The surface covered by this nanobody lies on a polyketide cyclase from Brevibacterium and consists mainly of β-strands, with nearby loops and part of a helix. All structures and binding effects described here are computed, and none of the designs has been made or assayed.

Target sequence: MTRTAPRRHRFVSQWQIPAETHRCWQALCAVDGWPAWWPGMREAHLFAATGTAAPNTRARVVVGSPLGFRLDLLLRLTSATAPHTAKLAVSGDLTGTGTWRAAPDGSGTQMTFEWLVGSRRIAVNACSPLAGWAHRHVMAAGERGLDAHLSPGPPSGRC

Starting nanobody: QVQLVETGGGLVQAGGSLRLSCAASGNISNALQLGWYRQAPGKQRELVAAIISGDRTKYADSVQGRFTISRDNAKNAVYLQMNSLTPEDTAVYFCNAFLFDEDDETETYDYWGQGTQVTVSS

This is the structural model for those sequences.
């Protein structure tokens, strides 16, 4: 008897970024740059010649959690309407879909990320509060990181 | 199927140089990612350097300016030149090739070498 495929779980995160929606879009399309501002994003590699989002564009990302595990994911852009929406297929250590939606909010931008994903690696992920906490931690770090990345201060000398 | 074999590791004094080589048994010219990872005892494997989509090079911050990745398509090989080595560079270094299935864009092949030890004495 074979087991049923792992059940998908929904994770939702909302970001408020004090930057124009177009700037938020451009930063998210610049996938190779994510590790520089997104704590927990250990690697991000865009397999395309440009930073613009085109359907079927792929990227490999490696996400590390504060709990020490890592997730190696392949993201495929399935649709996008710049600068407001994007949809992704997710494969690798997680499988499922992701959506991103953004709208202006005053002089800034309100974003919503929704992930509907499951894992073949974790039999207890459906009932584990640790997975929910780890997701929220990684996403909260991303919000703070993007806010800092898009702030008008001088660039560091690191680059 | 691709097999990757690393050579060039060893013991070197701080401030010294080593050149790692990775020979592939199958064609890696179309690899989406070619690179070097390293793992020190008690640490997670980390990216050191990569060539992405055939032409973009990327480096970990800790090695930027000291290490250089290159490839030779005729020899089906990838290299890592490591200069100004410090004891913190001590690790097992792994060659990696990540290929995308041309017929099924949801399939990928992730090949790893056996690793070569690099030890930098103070």
């Amino acid at each position: 008897m074979t087991r049923t495929a792992p059940r998908r779980h929904r994770f939702v995160s909302q970001w408020q970024i004090p930057a124009e929606t177009h700037r938020c879009w451009q930063a998210l399309c610049a996938v190779d740059g994510w590790p520089a501002w997104w704590p927990g994003m250990r690697e991000a590699h865009l397999f395309a010649a440009t930073g613009t989002a085109a359907p079927n564009t792929r990227a490999r990302v490696v996400v590390g959690s504060p709990l020490g595990f890592r997730l190696d994911l392949l993201l495929r852009l399935t649709s996008a309407t710049a600068p407001h929406t994007a949809k992704l297929a997710v494969s690798g250590d997680l499988t499922g879909t992701g959506t991103w939606r953004a709208a202006p909010d005053g002089s800034g931008t309100q974003m919503t990320f929704e992930w509907l994903v499951g894992s073949r690696r974790i039999a207890v992920n459906a009932c584990s509060p640790l997975a929910g906490w780890a997701h929220r931690h990684v996403m909260a770090a991303g919000e703070r990181g993007l806010d800092a990345h898009l702030s008008p201060g001088p660039p560091s000398g690191r680059c | 199927q691709v097999q990757l074999v690393e050579t060039g590791g060893g013991l070197v004094q701080a401030g010294g140089s080593l050149r790692l080589s990775c020979a592939a048994s199958g064609n890696i010219s179309n690899a989406l990612q070619l690179g070097w990872y390293r793992q020190a005892p008690g640490k997670q494997r980390e990216l050191v350097a990569a060539i992405i989509s055939g032409d973009r090079t990327k480096y970990a911050d800790s090695v930027q300016g000291r290490f250089t990745i290159s490839r030779d398509n005729a020899k089906n090989a990838v290299y890592l030149q490591m200069n100004s080595l410090t004891p913190e560079d001590t690790a097992v270094y792994f060659c990696n090739a990540f290929l995308f299935d041309e017929d099924d864009e949801t399939e990928t092949y992730d090949y790893w070498g056996q690793g070569t030890q690099v030890t930098v004495s103070s």

Numbering runs sequentially along each chain and follows no antibody scheme. Residues belong to the binder unless assigned to the target. Each round mutates the reference, the best design so far, and is compared with it.

## Round 1: Arg56 and Phe98

R56E+F98W is predicted to be strongly deleterious. In CDR2, Arg56 forms a salt bridge with target Asp32 and hydrogen bonds to the backbone of target Leu46 and Ala48. In CDR3, Phe98 lies against target Phe47 and Arg60. The variant has no reliable bound model; charge repulsion from glutamate or crowding by tryptophan could be responsible.

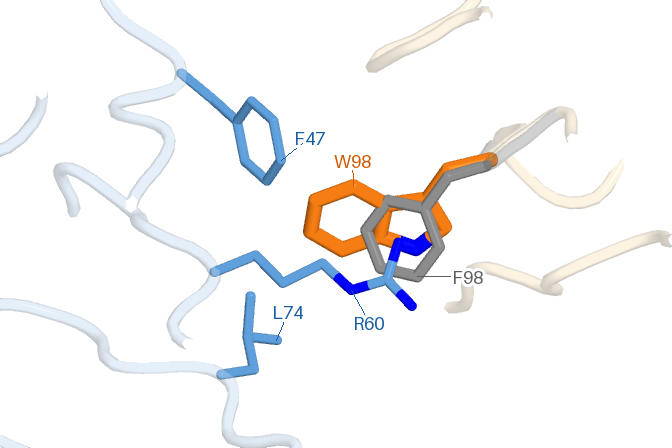
F98W overlaid on the reference pose near target Phe47, Arg60 and Leu74, with the old side chain gray, the new one orange and target residues blue. In every panel, a dashed line is a polar contact in that particular model; the text counts only contacts that most of the models share.

## Round 2: Gln33 and Arg56

Predicted binding is reduced by Q33H+R56L. Gln33, in CDR1, hydrogen bonds to target Arg60 in the reference, but the variant cannot be placed with confidence. Leucine offers neither the charge nor the hydrogen-bond donors of Arg56, although histidine may share the blame.

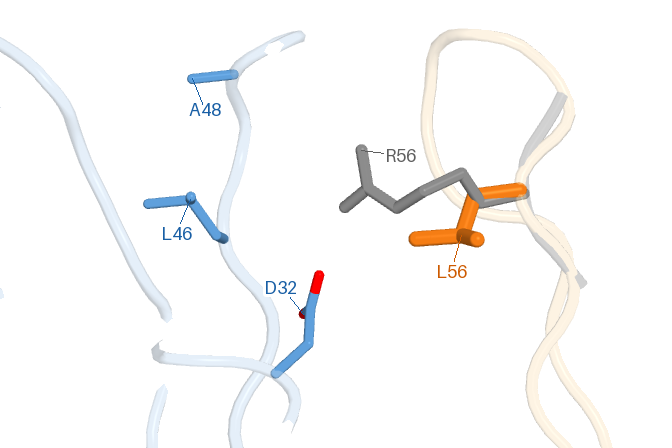
R56L overlaid on the reference pose beside target Asp32, Leu46 and Ala48.

## Round 3: Leu32 and Gln33

L32D+Q33F is predicted to be beneficial and becomes the reference. Asp32 keeps leucine's contact with target Phe47, while Phe33 trades the hydrogen bond to target Arg60 for packing against target His45 and Phe47. Phe100 gains contacts with target Phe47 and Leu74. Better burial of this nonpolar patch may explain the pair's advantage.

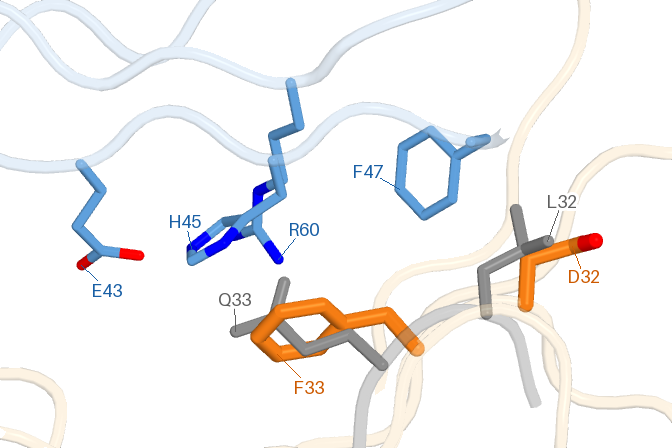
L32D+Q33F with target Glu43, His45, Phe47 and Arg60.

## Round 4: Ser53 and Lys58

S53A+K58Y is predicted to be severely damaging. Ser53 only grazes the target, whereas its CDR2 neighbour Lys58 pairs with target Asp32 and hydrogen bonds to target His45 and the Ala44 backbone. No dependable complex emerges, and losing the lysine's charged tip is the likelier cause.

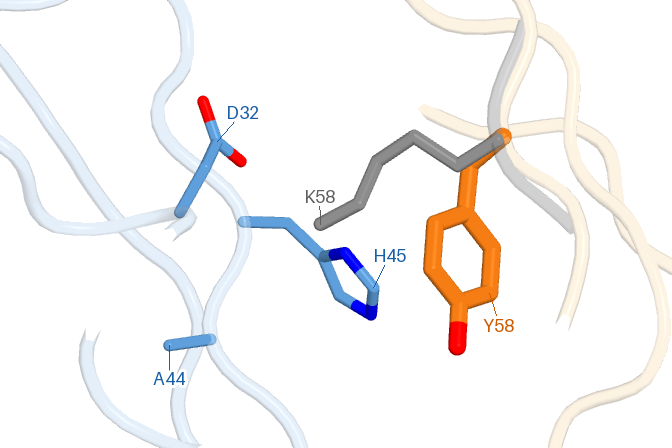
K58Y overlaid on the reference pose near target Asp32, Ala44 and His45.

## Round 5: Ser29 and Glu105

With S29N+E105G, predicted binding is reduced. Position 29 in CDR1 makes no lasting contact before or after. Glu105 in CDR3 rests against target Arg76 and forms a salt bridge with it, but glycine scarcely reaches it. Lost packing or a looser loop could explain the decline.

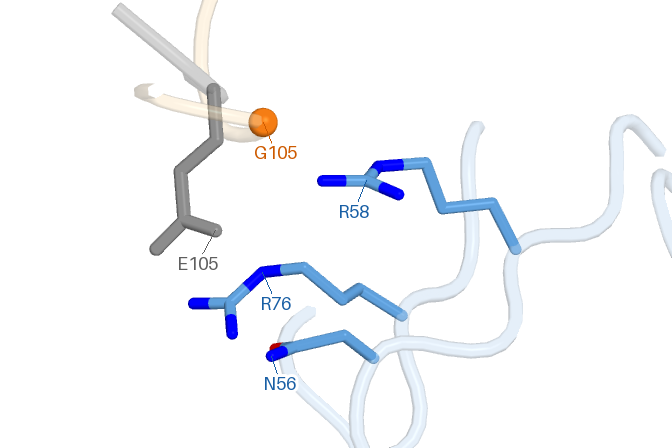
E105G with target Asn56, Arg58 and Arg76.

## Round 6: Phe98 and Thr108

F98V+T108G is predicted to be highly advantageous and is carried forward. Phe98 touches target Phe47, but the smaller valine also reaches target Arg60 and Leu74. Thr108 hardly meets the target, whereas Gly108 makes a backbone hydrogen bond to target Ser91. Binder Asp32 gains a salt bridge with target Arg58, and framework Tyr37 a hydrogen bond to target Arg60. Together, the smaller residues appear to let the surfaces fit more closely.

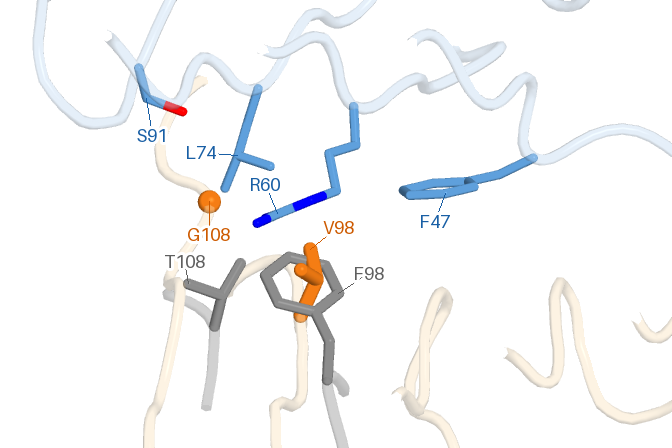
F98V+T108G with target Phe47, Arg60, Leu74 and Ser91.

## Round 7: Phe33 and Gly108

F33G+G108A is predicted to be neutral, so the reference stays. Gly33 gives up most of the ring's packing, and Ala108 exchanges the bond to target Ser91 for contact with target Leu74. Arg56 also loses its salt bridge. New hydrogen bonds, from Asn96 to target Arg60 and from the Asp101 backbone to target Arg76, may compensate. Neither Phe33 nor Gly108 appears indispensable.

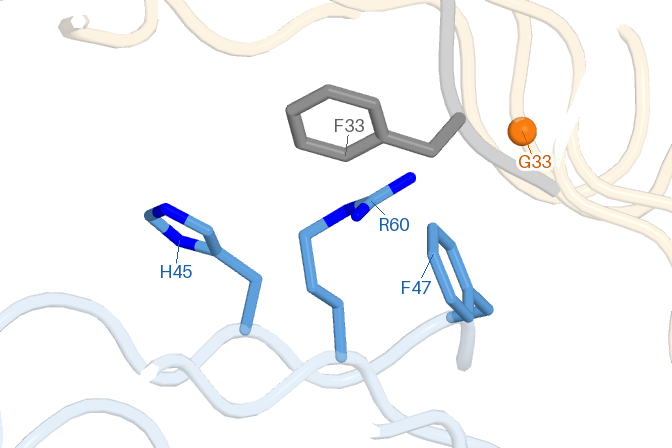
F33G with target His45, Phe47 and Arg60.

## Round 8: Phe33 and Phe100

Predicted binding is sharply reduced by F33W+F100L. Tryptophan retains the partners of Phe33, but Leu100 keeps only target Arg58, losing target Phe47 and Arg76. The binder shifts, and Tyr37, Ile52 and Gly108 lose contacts. Extra bulk at 33 or the missing ring at 100 could unsettle the fit.

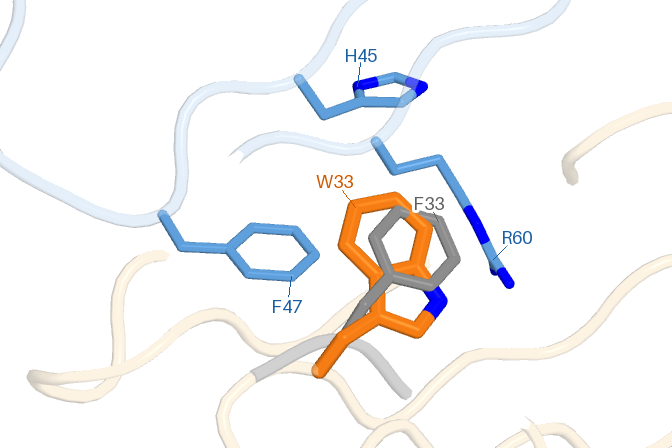
F33W with target His45, Phe47 and Arg60.

## Round 9: Arg56 and Asn96

R56Y+N96W is predicted to be very damaging, and its placement is uncertain. Tyrosine cannot reproduce the charged contacts of Arg56. Asn96, at the base of CDR3, only brushes target Arg60, yet may occupy a space too small for tryptophan.

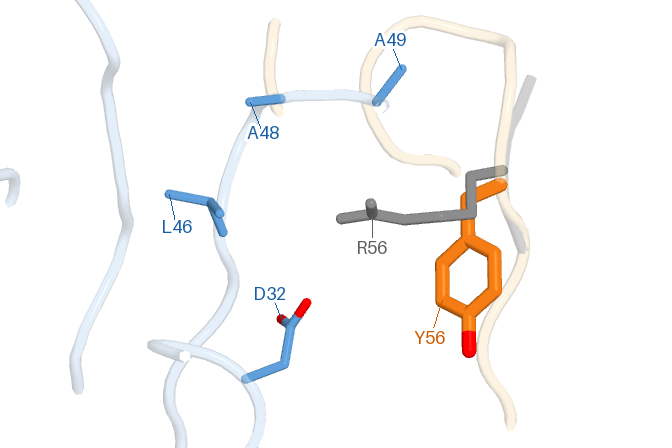
R56Y overlaid on the reference pose near target Asp32, Leu46, Ala48 and Ala49.

## Round 10: Ser53 and Asp110

Predicted binding is improved by S53D+D110I, giving a new reference. Unlike the marginal serine, Asp53 lies against target Phe47 and hydrogen bonds to the target Ala48 backbone. In CDR3, Asp110 pairs with target Arg60 but sits near the like-charged target Asp72. Isoleucine sacrifices the salt bridge, removes that repulsion and packs against target Asp72 and Leu74, plausibly a good trade. Asn96 now bonds to target Arg60, and the Asp101 and Glu107 backbones to target Arg76.

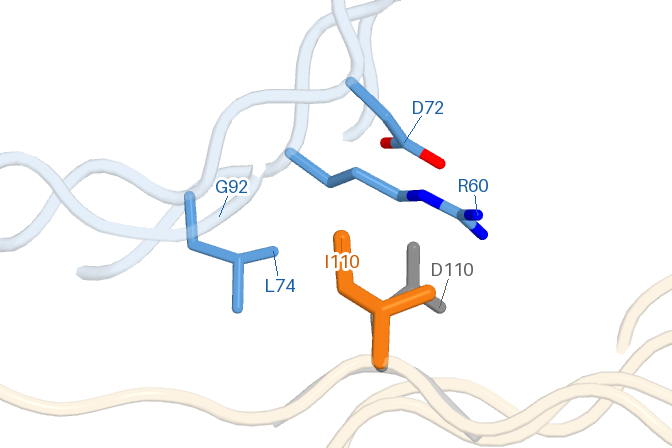
D110I with target Arg60, Asp72, Leu74 and Gly92.

## Round 11: Asp32 and Phe33

D32E+F33T is predicted to be strongly deleterious, with no trustworthy bound model. Glutamate preserves the charge that pairs with target Arg58 but lengthens its reach, while threonine removes the ring lying on target His45 and Phe47. Since glycine at 33 is tolerated in round 7, ring loss alone is an incomplete explanation.

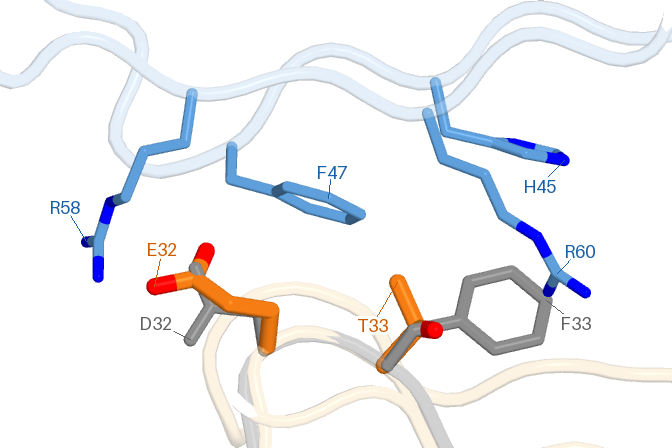
D32E+F33T overlaid on the reference pose near target His45, Phe47, Arg58 and Arg60.

## Round 12: Asp32 and Phe33

For D32R+F33L, predicted binding is reduced. Leu33 maintains contact with target His45 and Phe47, but Arg32 replaces the salt bridge to target Arg58 with a meeting of positive charges. That repulsion is a plausible cost, as is the loss of several CDR3 contacts with target Arg76.

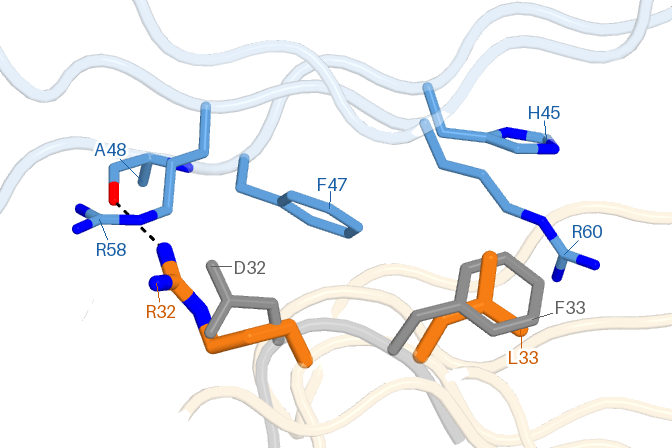
D32R+F33L with target His45, Phe47, Ala48, Arg58 and Arg60.

## Round 13: Asp32 and Phe33

D32L+F33Q, which restores the starting residues, is predicted to be deleterious. Gln33 regains its bond to target Arg60 but leaves target His45, and Leu32 cannot form a salt bridge. Phe100 loses target Phe47, Leu74 and Arg76. As in round 3, the CDR1 pair seems to influence how CDR3 packs.

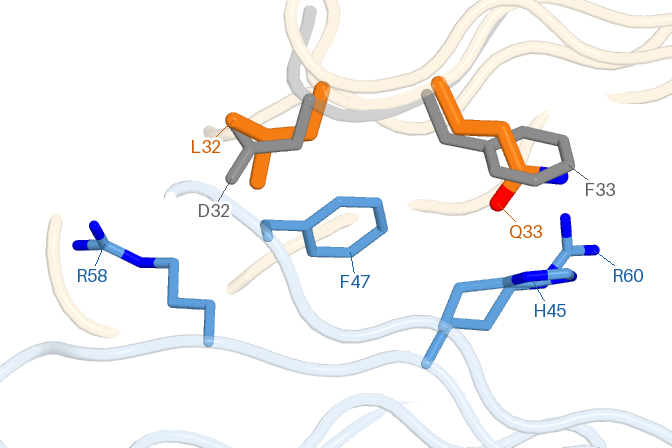
D32L+F33Q with target His45, Phe47, Arg58 and Arg60.

## Round 14: Phe33 and Val98

F33D+V98I is predicted to be severely damaging. The binder moves, and Asp33 takes over the salt bridge to target Arg58 from binder Asp32 while losing contact with target His45. Ile98 keeps target Leu74 but exchanges target Arg60 for Phe47. Adjacent acids or added bulk may drive this rearrangement, which also breaks the bond between Tyr37 and target Glu43.

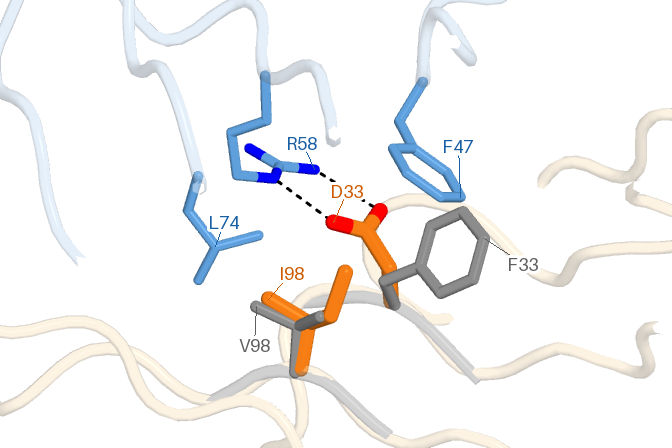
F33D+V98I with target Phe47, Arg58 and Leu74, with the old binder overlaid on the new pose.

## Round 15: Asp53 and Tyr109

Predicted binding is essentially unchanged by D53N+Y109F, which is not adopted. Asn53 still touches target Phe47 and bonds to that residue's backbone instead of target Ala48, suggesting that a negative charge is unnecessary here. Either ring at CDR3 position 109 only skims target Leu74.

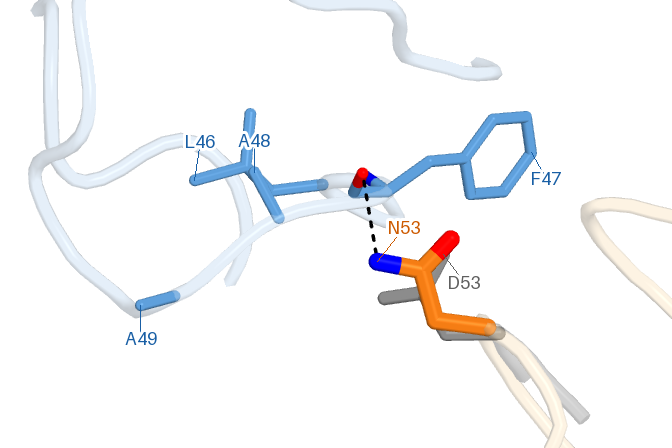
D53N with target Leu46, Phe47, Ala48 and Ala49.

## Round 16: Phe33 and Asp104

Predicted binding is greatly reduced with F33S+D104L. Ser33 keeps target Phe47 but loses target His45. In CDR3, Leu104 meets target Asn56, whereas aspartate just brushes target Arg76, and the Glu107 backbone loses its bond to that arginine. These modest changes do not readily explain so large an effect.

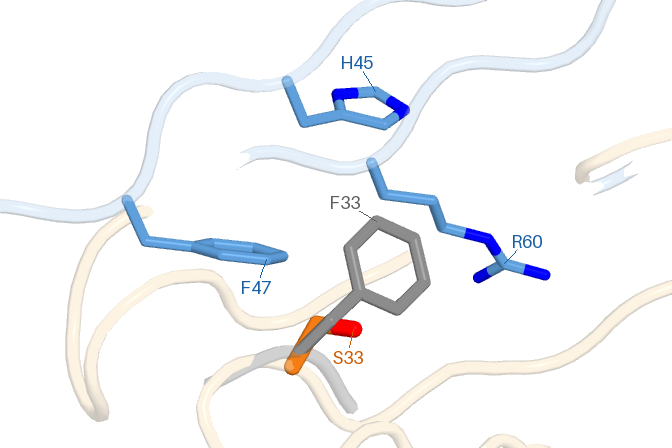
F33S with target His45, Phe47 and Arg60.

## Round 17: Asp32 and Asn96

D32L+N96K is predicted to be highly deleterious and yields no convincing complex. Leucine removes the partner of target Arg58, and lysine puts a positive charge where Asn96 hydrogen bonds to target Arg60. Both probably suit this basic surface poorly.

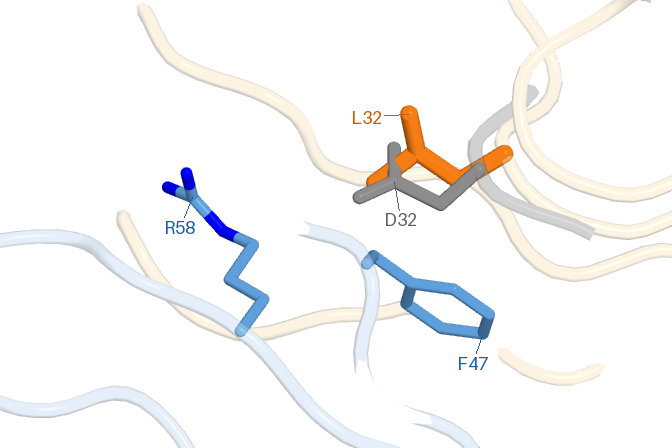
D32L overlaid on the reference pose near target Phe47 and Arg58.

## Round 18: Glu105 and Glu107

E105T+E107Y is predicted to be tolerated, without displacing the reference. Thr105 preserves the packing and backbone bond to target Arg76, suggesting that position 105 needs no charge. Tyr107 gives up glutamate's backbone bond to target Arg76 and salt bridge to target Arg120, with little apparent penalty.

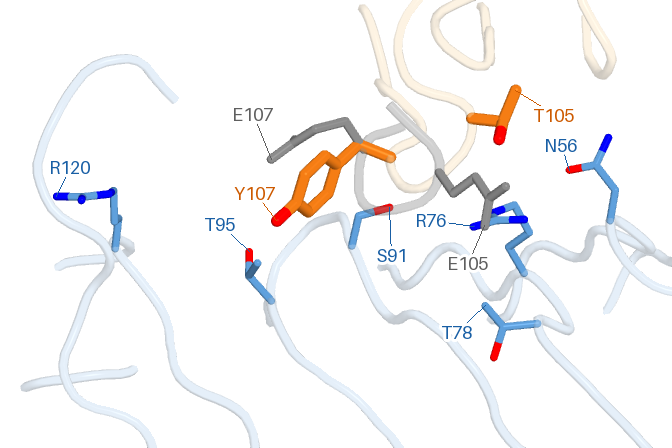
E105T+E107Y with target Asn56, Arg76, Thr78, Ser91, Thr95 and Arg120.

## What the predictions favor

The best design, from round 10, carries L32D+Q33F+S53D+F98V+T108G+D110I. Its interface is modelled with confidence, and its predicted binding is greatly improved over the start.

Final nanobody: QVQLVETGGGLVQAGGSLRLSCAASGNISNADFLGWYRQAPGKQRELVAAIIDGDRTKYADSVQGRFTISRDNAKNAVYLQMNSLTPEDTAVYFCNAVLFDEDDETEGYIYWGQGTQVTVSS

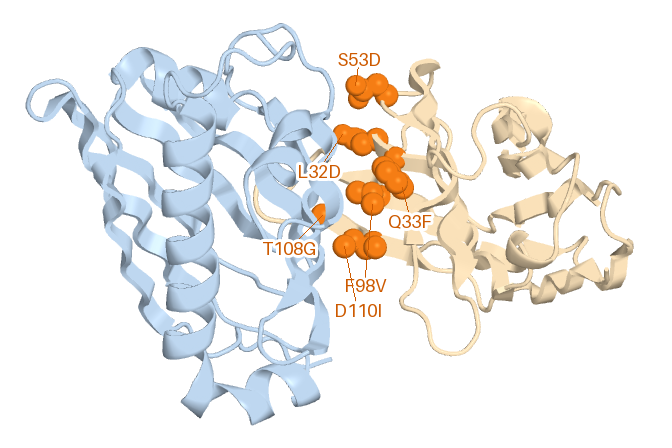
The final complex, with the target pale blue, the binder pale orange and side chains that differ from the start as orange spheres.

The predictions favor nonpolar cover for target His45, Phe47 and Leu74, supplied by Phe33, Ile52, a compact Val98, an aromatic Phe100 and Ile110. Around this core, they favor Asp32 opposite target Arg58, Asn96 and Tyr37 bonding to target Arg60, and the positive hydrogen-bond donors Arg56 and Lys58 along the target's Asp32 and His45–Leu46 edge. A short polar residue suits position 53 and a small one position 108, while CDR3 holds target Arg76 largely through its backbone.

The models disfavor replacing Arg56 or Lys58, placing positive charge at 32 or 96, enlarging 96 or 98, and using glycine at 105. An acid at 110, beside target Asp72, also appears less suitable than a nonpolar residue. Because every round pairs its mutations, these single-position preferences remain inferences.